# Designing a minibinder against a Streptomyces resolvase

The target is the N-terminal domain of a Streptomyces resolvase.

Target sequence: MSTARDTAVLYVCAERSPGNPGVAAERAEQEGKEFAEARNLGVVETIRDPYGEVDPQARMGWQKVRRMAVRREICTVIVRWPSAISPDHETRYTEIAALQENGVRVLFSWAPLAEGPVQ

Starting binder: MSREEAKEIWREAARELDRAKKEFQRLEDRGEGGDSEAFKLLRRILARQEELMFRMFKEIFLA

Predicted complex (target, then binder):
């Protein structure tokens, strides 16, 4: 019997490009889904926030991500870049650390880093 | 070196990394980077630097 697949949420909050306003968000979602499939992660939800709010805790989508982490509904949050969480350096890493305290791993689909084995 | 000095060094390094990633993303969004091997290597280097920055953040800010 195979093991259950780890659950993930895909979070998208991408700056709009002047020449093609949706391209960054579409890229983040497509790459994130491919990333999850390649790692055998079950994406239970794709959550999008509009770009602009610098405080992630003020964004409705990120609030939901945090609630899912506290409730232990997911093992992984997939974002394309740390800047999707916040343009502020300290804020983004503080948010990542908070998720890890709830046992949730943050993975970056732009340039995936080595992780432990997937069951 | 004091913890506050270490935080300031970390902040400077983080700003430099963010600047590099923004320039790389601008090239990517304009289609100028493509899938060349040099471009893929640069992406990997930046990602490893991001991992290091987070590890140092935990040591300096959260330890």
């Amino acid at each position: 019997m195979s093991t259950a697949r780890d659950t993930a949420v895909l979070y998208v909050c991408a700056e709009r490009s002047p020449g093609n306003p949706g391209v960054a968000a579409e890229r983040a979602e497509q790459e994130g889904k491919e990333f999850a499939e390649a790692r055998n992660l079950g994406v239970v939800e794709t959550i999008r926030d509009p770009y602009g709010e610098v405080d992630p805790q003020a964004r409705m989508g990120w609030q939901k991500v945090r609630r899912m982490a506290v409730r232990r509904e997911i093992c992984t949050v997939i974002v394309r870049w740390p800047s999707a969480i916040s343009p502020d350096h300290e804020t983004r890493y503080t948010e990542i650390a908070a998720l890890q305290e709830n046992g949730v791993r943050v993975l970056f689909s732009w340039a995936p880093l080595a992780e432990g084995p997937v069951q | 070196m004091s913890r506050e000095e270490a935080k300031e060094i970390w902040r400077e390094a983080a700003r430099e990394l963010d600047r590099a990633k923004k320039e790389f993303q601008r090239l990517e969004d304009r289609g100028e980077g493509g899938d060349s091997e040099a471009f893929k290597l640069l992406r990997r280097i930046l990602a490893r630097q991001e991992e290091l920055m987070f590890r140092m953040f935990k040591e300096i800010f959260l330890a």

Every judgement about binding here rests on predicted structures, so contacts and outcomes alike are computed, not measured.

## 1. Phe57→Ser

What happens when Phe57→Ser removes a ring from the binder's second helix? Binding is predicted to be impaired relative to the starting design, which remains the reference. Phenylalanine rests against target Glu90, Tyr93 and Thr94, a surface serine is probably too small to cover. The variant cannot be placed reliably.

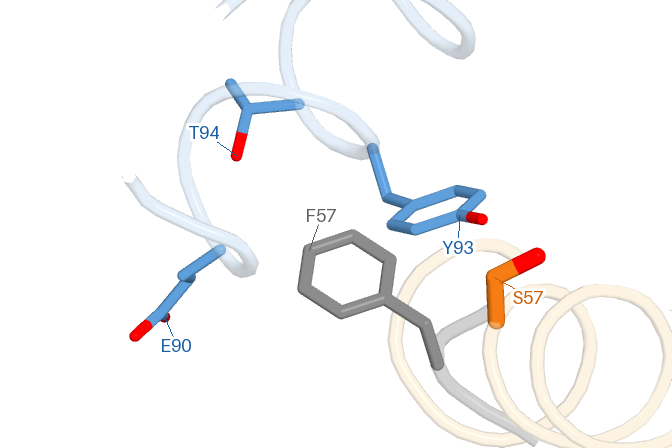
Phe57→Ser, with the old side chain gray, the new one orange, and target Glu90, Tyr93 and Thr94 blue. These views use one predicted model apiece and draw its polar contacts as dashes; some don't hold up in repeat predictions, and the text doesn't count them.

## 2. Asp18→Glu

Does a longer acid, Asp18→Glu, matter in the first helix? Predicted binding is about the same, and the reference stands. Either acid touches target His89 and forms a salt bridge with Arg92, although binder Ala14 loses its backbone hydrogen bond to His89.

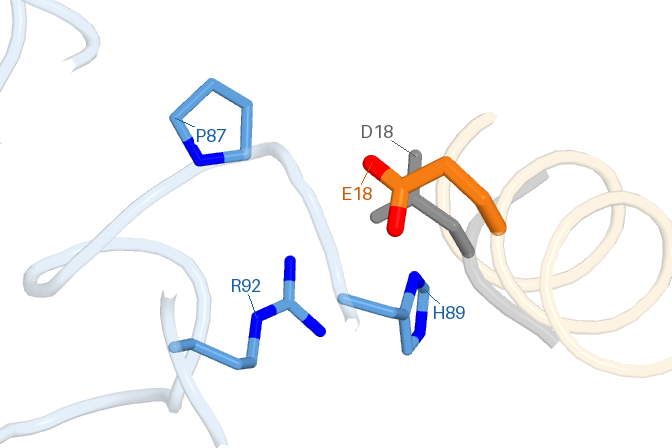
Asp18→Glu beside target Pro87, His89 and Arg92.

## 3. Lys22→Met + Ala47→Ser + Glu50→Asn

What about Lys22→Met + Ala47→Ser + Glu50→Asn, spanning both helices? The combination is predicted to improve binding greatly and becomes the reference.

Binder position 22 makes no lasting contact either way. Ser47 keeps alanine's contact with target Ala111 and adds hydrogen bonds to the backbone of Ala111, Pro112 and Leu113. Asn50, like glutamate, touches target Pro82 and hydrogen-bonds to Tyr93, but now leans on Trp81 instead of Tyr93. A neutral amide may suit these aromatic surroundings better than a charge, though this trial isolates no replacement.

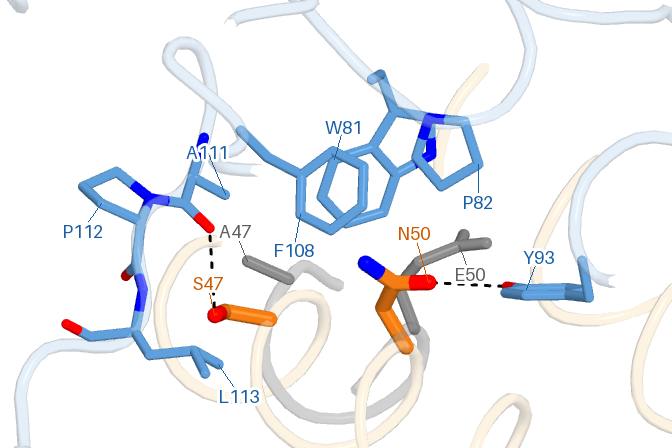
Glu50→Asn and Ala47→Ser among target Trp81, Pro82, Tyr93 and Ala111 to Leu113.

## 4. Glu51→Leu + Phe54→Leu + Phe61→Tyr

How does the second helix take Glu51→Leu + Phe54→Leu + Phe61→Tyr? Modelled binding hardly moves, so none is kept. Leu51 loses target Leu113, while Leu54 holds target Tyr93 and Ile96 but releases Ala97 and Gln100. Tyr61 adds a hydrogen bond to target Glu90, possibly offsetting those losses.

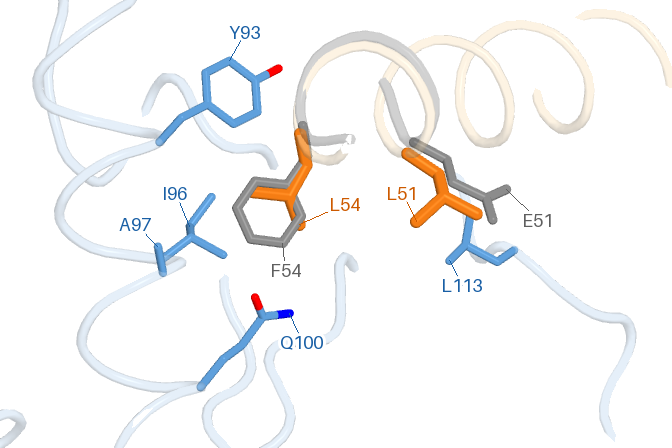
Phe54→Leu and Glu51→Leu with target Tyr93, Ile96, Ala97, Gln100 and Leu113.

## 5. Ser47→Pro

What does Ser47→Pro do within the second helix? It is predicted to impair binding severely. Serine's hydrogen bonds to the target backbone vanish, and proline only grazes target Trp81 and Trp110. Lacking a backbone amide hydrogen, proline may also distort the helix.

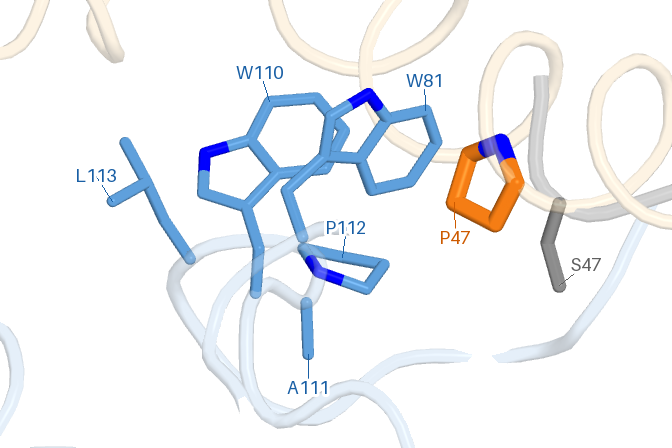
Ser47→Pro near target Trp81 and Trp110 to Leu113.

## 6. Ala38→Glu

Would a charge earlier in that helix, Ala38→Glu, make a difference? Predicted binding is essentially unchanged, and alanine stays. Neither side chain steadily touches the target, which probably explains the indifference.

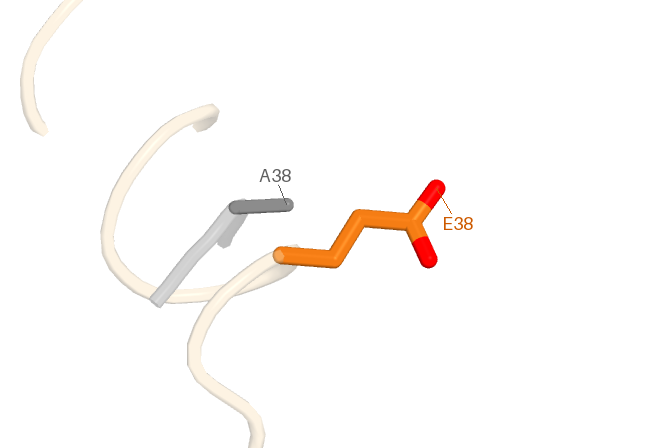
Ala38→Glu, with no target residue close enough to draw.

## 7. Ser47→Ala

What if Ser47→Ala restores the original residue? Binding is predicted to improve, making this the reference. Alanine gives up the hydrogen bonds and nestles against target Ala111 and Leu113. Its preference for helices and the lower cost of burying a methyl group may outweigh those bonds. The gain in trial 3 thus appears to come from the other replacements, more plausibly Asn50 at the interface.

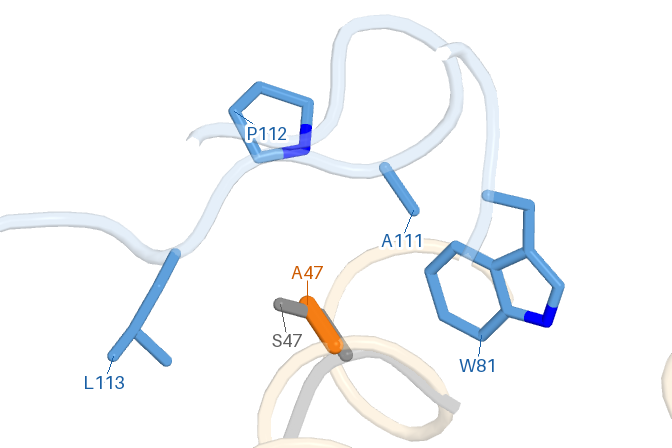
Ser47→Ala beside target Trp81, Ala111, Pro112 and Leu113.

## 8. Leu46→Val

How does the neighbouring replacement Leu46→Val fare? It is predicted to impair binding. Both side chains meet target Trp81 and Trp110, but binder Asn50 loses target Pro82, and binder Arg15 loses target His89. Shorter and branched nearer the backbone, valine may change how the helices sit.

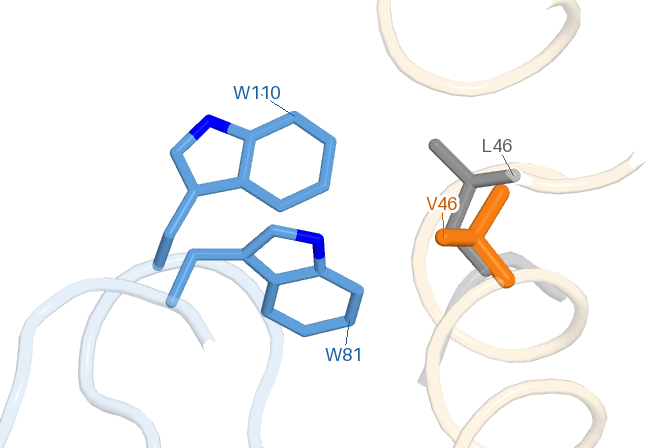
Leu46→Val against target Trp81 and Trp110.

## 9. Phe57→Tyr

What comes of adding a hydroxyl through Phe57→Tyr? The prediction is impaired binding. The ring still meets target Glu90, Tyr93 and Thr94, and even gains a hydrogen bond to Thr94, so the contacts do not explain the loss.

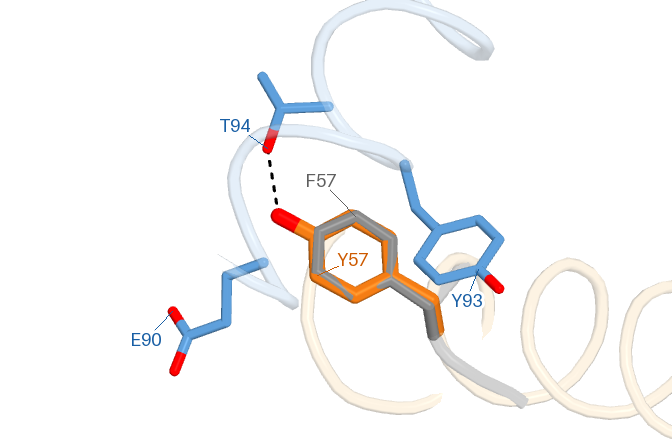
Phe57→Tyr with target Glu90, Tyr93 and Thr94.

## 10. Lys21→Ser

And if Lys21→Ser puts a small, neutral residue in the first helix? This is predicted to improve binding and becomes the reference. Lysine sits near target Arg80, another positive charge. Serine keeps the contacts with target Trp81 and Trp110 and adds a hydrogen bond to Trp81. Relief of repulsion may help the helix settle: binder Gln25 now reaches target Arg80 and Trp110, and binder Arg26 pairs with target Glu15.

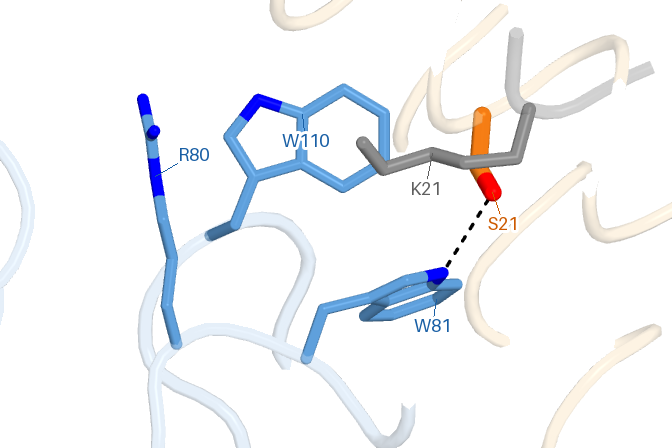
Lys21→Ser beside target Arg80, Trp81 and Trp110.

## 11. Trp10→Ser + Asp18→Asn + Ala47→Ile

Where does Trp10→Ser + Asp18→Asn + Ala47→Ile lead? Predicted binding is greatly impaired. Ser10 offers a hydrogen bond to target His89 where tryptophan covered His89, Glu90 and Tyr93. Asn18 reduces the salt bridge with target Arg92 to a hydrogen bond. Ile47 reaches beyond target Ala111 to Trp81, Trp110 and Pro112, perhaps crowding them. Any of these could contribute.

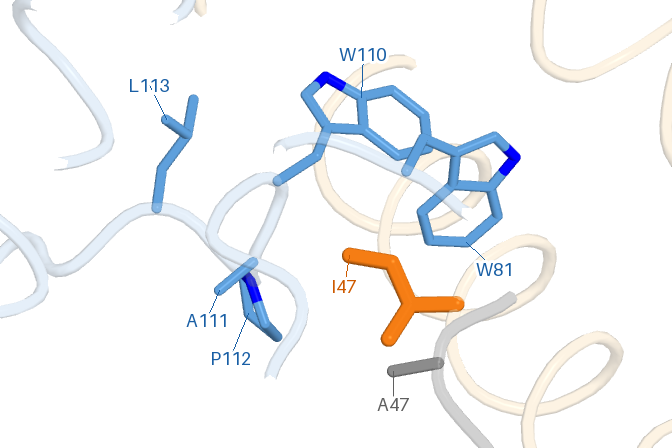
Ala47→Ile among target Trp81 and Trp110 to Leu113.

## 12. Gln25→Tyr

Does the first helix have a use for a ring, as in Gln25→Tyr? The replacement is predicted to impair binding. Tyrosine keeps target Arg80 and Trp110 and adds Trp81, but binder Asp29 loses its salt bridge to target Arg27. Accommodating the ring may cost more than it gains.

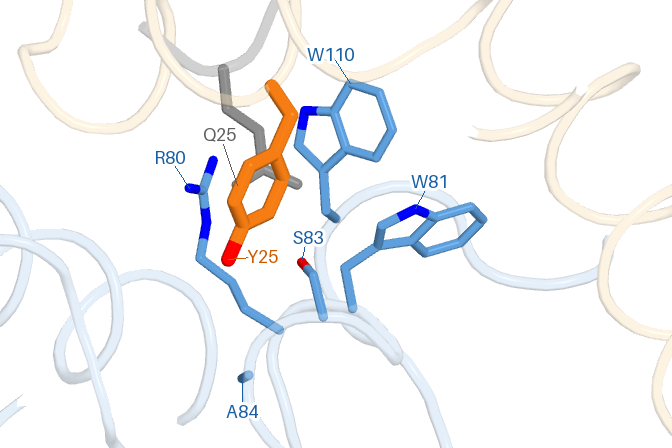
Gln25→Tyr near target Arg80, Trp81 and Trp110.

## 13. Arg11→Gln

What follows when Arg11→Gln removes a charge early in the first helix? Computed binding stays roughly level, and arginine is retained. Its salt bridge to target Glu90 gives way to glancing contact with His89 and Glu90, suggesting that this pairing contributes little.

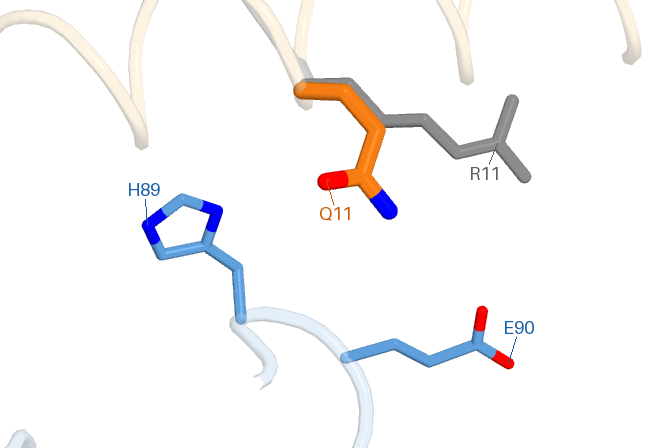
Arg11→Gln beside target His89 and Glu90.

## 14. Phe24→Tyr + Glu28→Met + Phe54→Met

How about Phe24→Tyr + Glu28→Met + Phe54→Met? Together they are predicted to impair binding sharply. In the reference, binder Phe24 touches target Trp110, binder Glu28 hydrogen-bonds to it, and binder Phe54 lies along target Tyr93, Ile96, Ala97 and Gln100. Both patches may be disturbed, but without a trustworthy arrangement for the variant, the cause stays open.

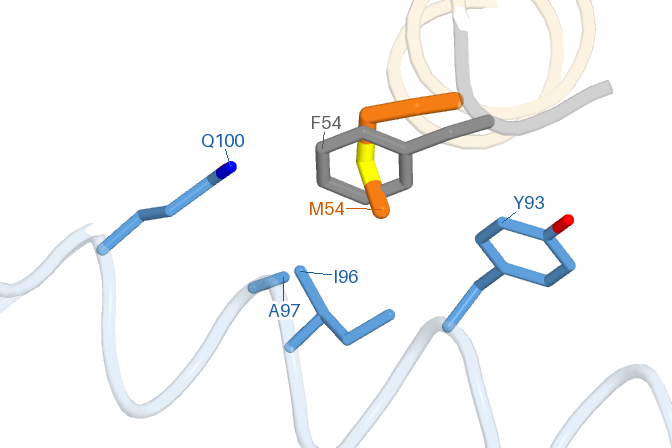
Phe54→Met with target Tyr93, Ile96, Ala97 and Gln100.

## 15. Phe57→Lys

Can a long, charged chain stand in for a ring, as in Phe57→Lys? Binding is predicted to be heavily impaired. Lysine holds none of phenylalanine's contacts with target Glu90, Tyr93 and Thr94, despite Glu90's opposite charge. With serine and tyrosine also disfavoured, this site seems to prefer a wholly nonpolar ring.

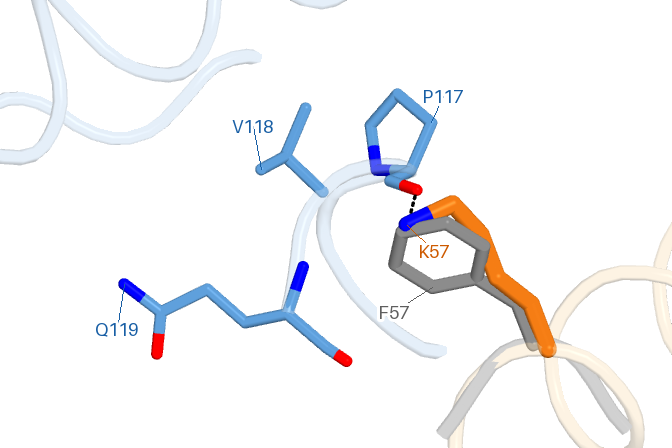
Phe57→Lys, with the old binder laid onto the new pose, near target Pro117, Val118 and Gln119.

## 16. Glu28→Val + Asp29→Glu + Met53→Lys

What if Glu28→Val + Asp29→Glu + Met53→Lys redistributes the charges? This is predicted to impair binding greatly. Val28 touches target Trp110 without glutamate's hydrogen bond. Glu29 keeps the salt bridge to target Arg80 but loses Arg27 and Val23. Where methionine only brushed target Tyr93, Lys53 brings a positive charge near target Arg92. Lost pairing and new repulsion may both matter.

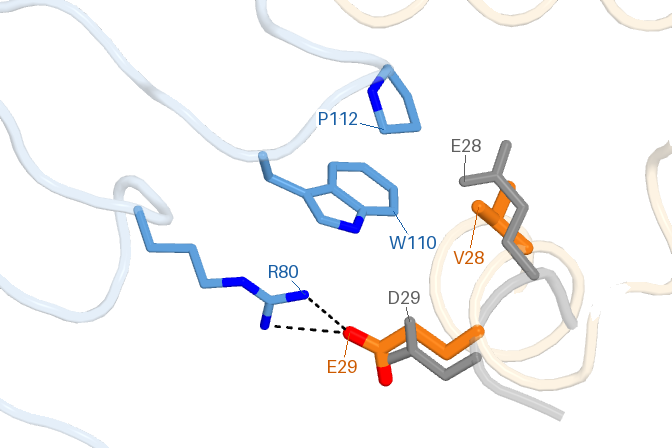
Asp29→Glu and Glu28→Val, with the old binder laid onto the new pose, near target Arg80, Trp110 and Pro112.

## 17. Arg26→Asn + Ala47→Ile + Asn50→Val

How does a more hydrophobic face, Arg26→Asn + Ala47→Ile + Asn50→Val, perform? Modelled binding is severely impaired. Asn26 loses the salt bridge to target Glu15. Ile47 and Val50 both touch target Trp81 and Phe108, but valine cannot make asparagine's hydrogen bond to target Tyr93. The added nonpolar contact may be a poor exchange for these polar links.

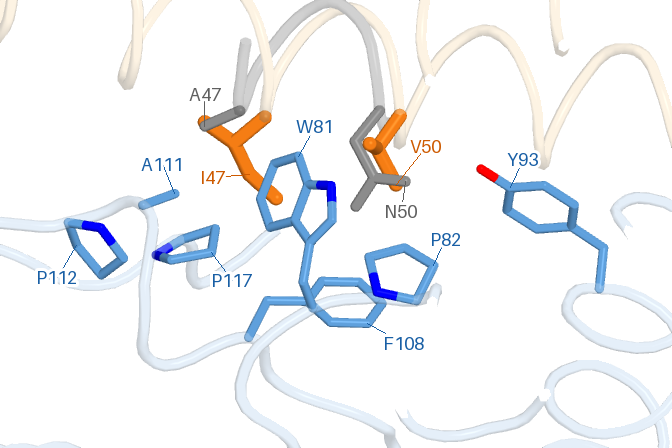
Asn50→Val and Ala47→Ile among target Trp81, Pro82, Tyr93, Phe108 and Ala111.

## 18. Leu17→Phe + Phe24→Tyr + Ala47→Val

What do larger side chains bring in Leu17→Phe + Phe24→Tyr + Ala47→Val? They are predicted to impair binding drastically. Beforehand, binder Leu17 skims target Tyr93, while Phe24 and Ala47 meet target Trp110 and Ala111, respectively. Crowding is plausible, but the variant's placement is too uncertain to tell.

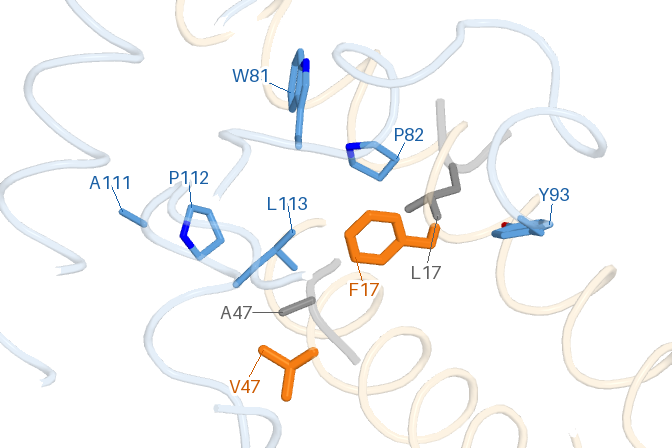
Ala47→Val and Leu17→Phe near target Trp81, Pro82, Tyr93 and Ala111.

## 19. Glu28→Asp + Ala47→Glu + Phe61→Ala

What should we expect from Glu28→Asp + Ala47→Glu + Phe61→Ala? The prediction is greatly impaired binding, with no dependable bound arrangement. The replacements shorten the acid that reached target Trp110, put a charge where alanine met target Ala111, and remove the ring lying against target Glu90. Their effects cannot be separated.

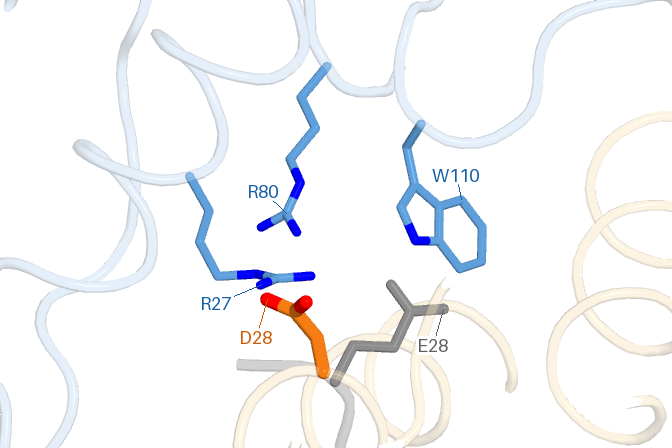
Glu28→Asp, with the variant laid onto the earlier design's pose, near target Arg27, Arg80 and Trp110.

## What this target wants from a binder

The best design comes from trial 10. It carries Lys21→Ser + Lys22→Met + Glu50→Asn and is predicted to bind far better than the start, with a confidently modelled interface.

Final binder: MSREEAKEIWREAARELDRASMEFQRLEDRGEGGDSEAFKLLRRILARQNELMFRMFKEIFLA

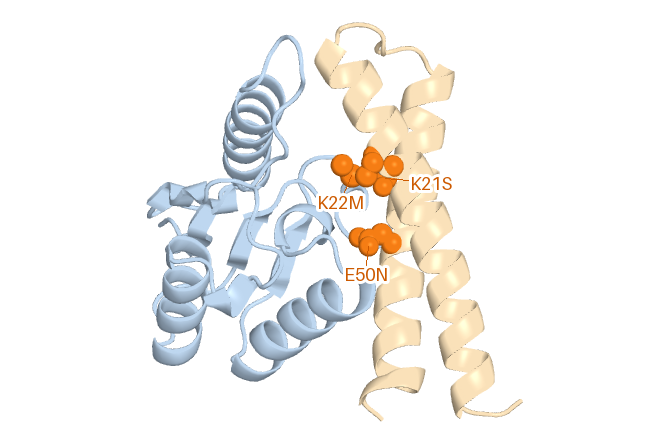
The final complex, with the target pale blue, the binder pale orange, and side chains that differ from the start as orange spheres.

The predictions favour nonpolar rings around target Tyr93, supplied by binder Trp10, Phe54 and Phe57. The evidence is strongest for Phe57, where serine, tyrosine and lysine all fall short. Around target Trp81, Trp110 and Ala111, they favour binder Ser21 over lysine, Leu46 over valine and Ala47 over serine, probably with a neutral hydrogen-bonding residue such as Asn50.

Binder Asp18, Arg26 and Asp29 add salt bridges to target Arg92, Glu15 and the Arg27/Arg80 pair, respectively, although their individual worth is untested. Binder positions 11 and 38 appear more tolerant.

The predictions argue against a positive charge beside target Arg80, tyrosine at binder position 25 and proline at 47. Larger residues at 47 also look risky, though they appear only in combinations. Here, extra contacts alone do not ensure better predicted binding: a side chain also has to suit the size and charge of its surroundings.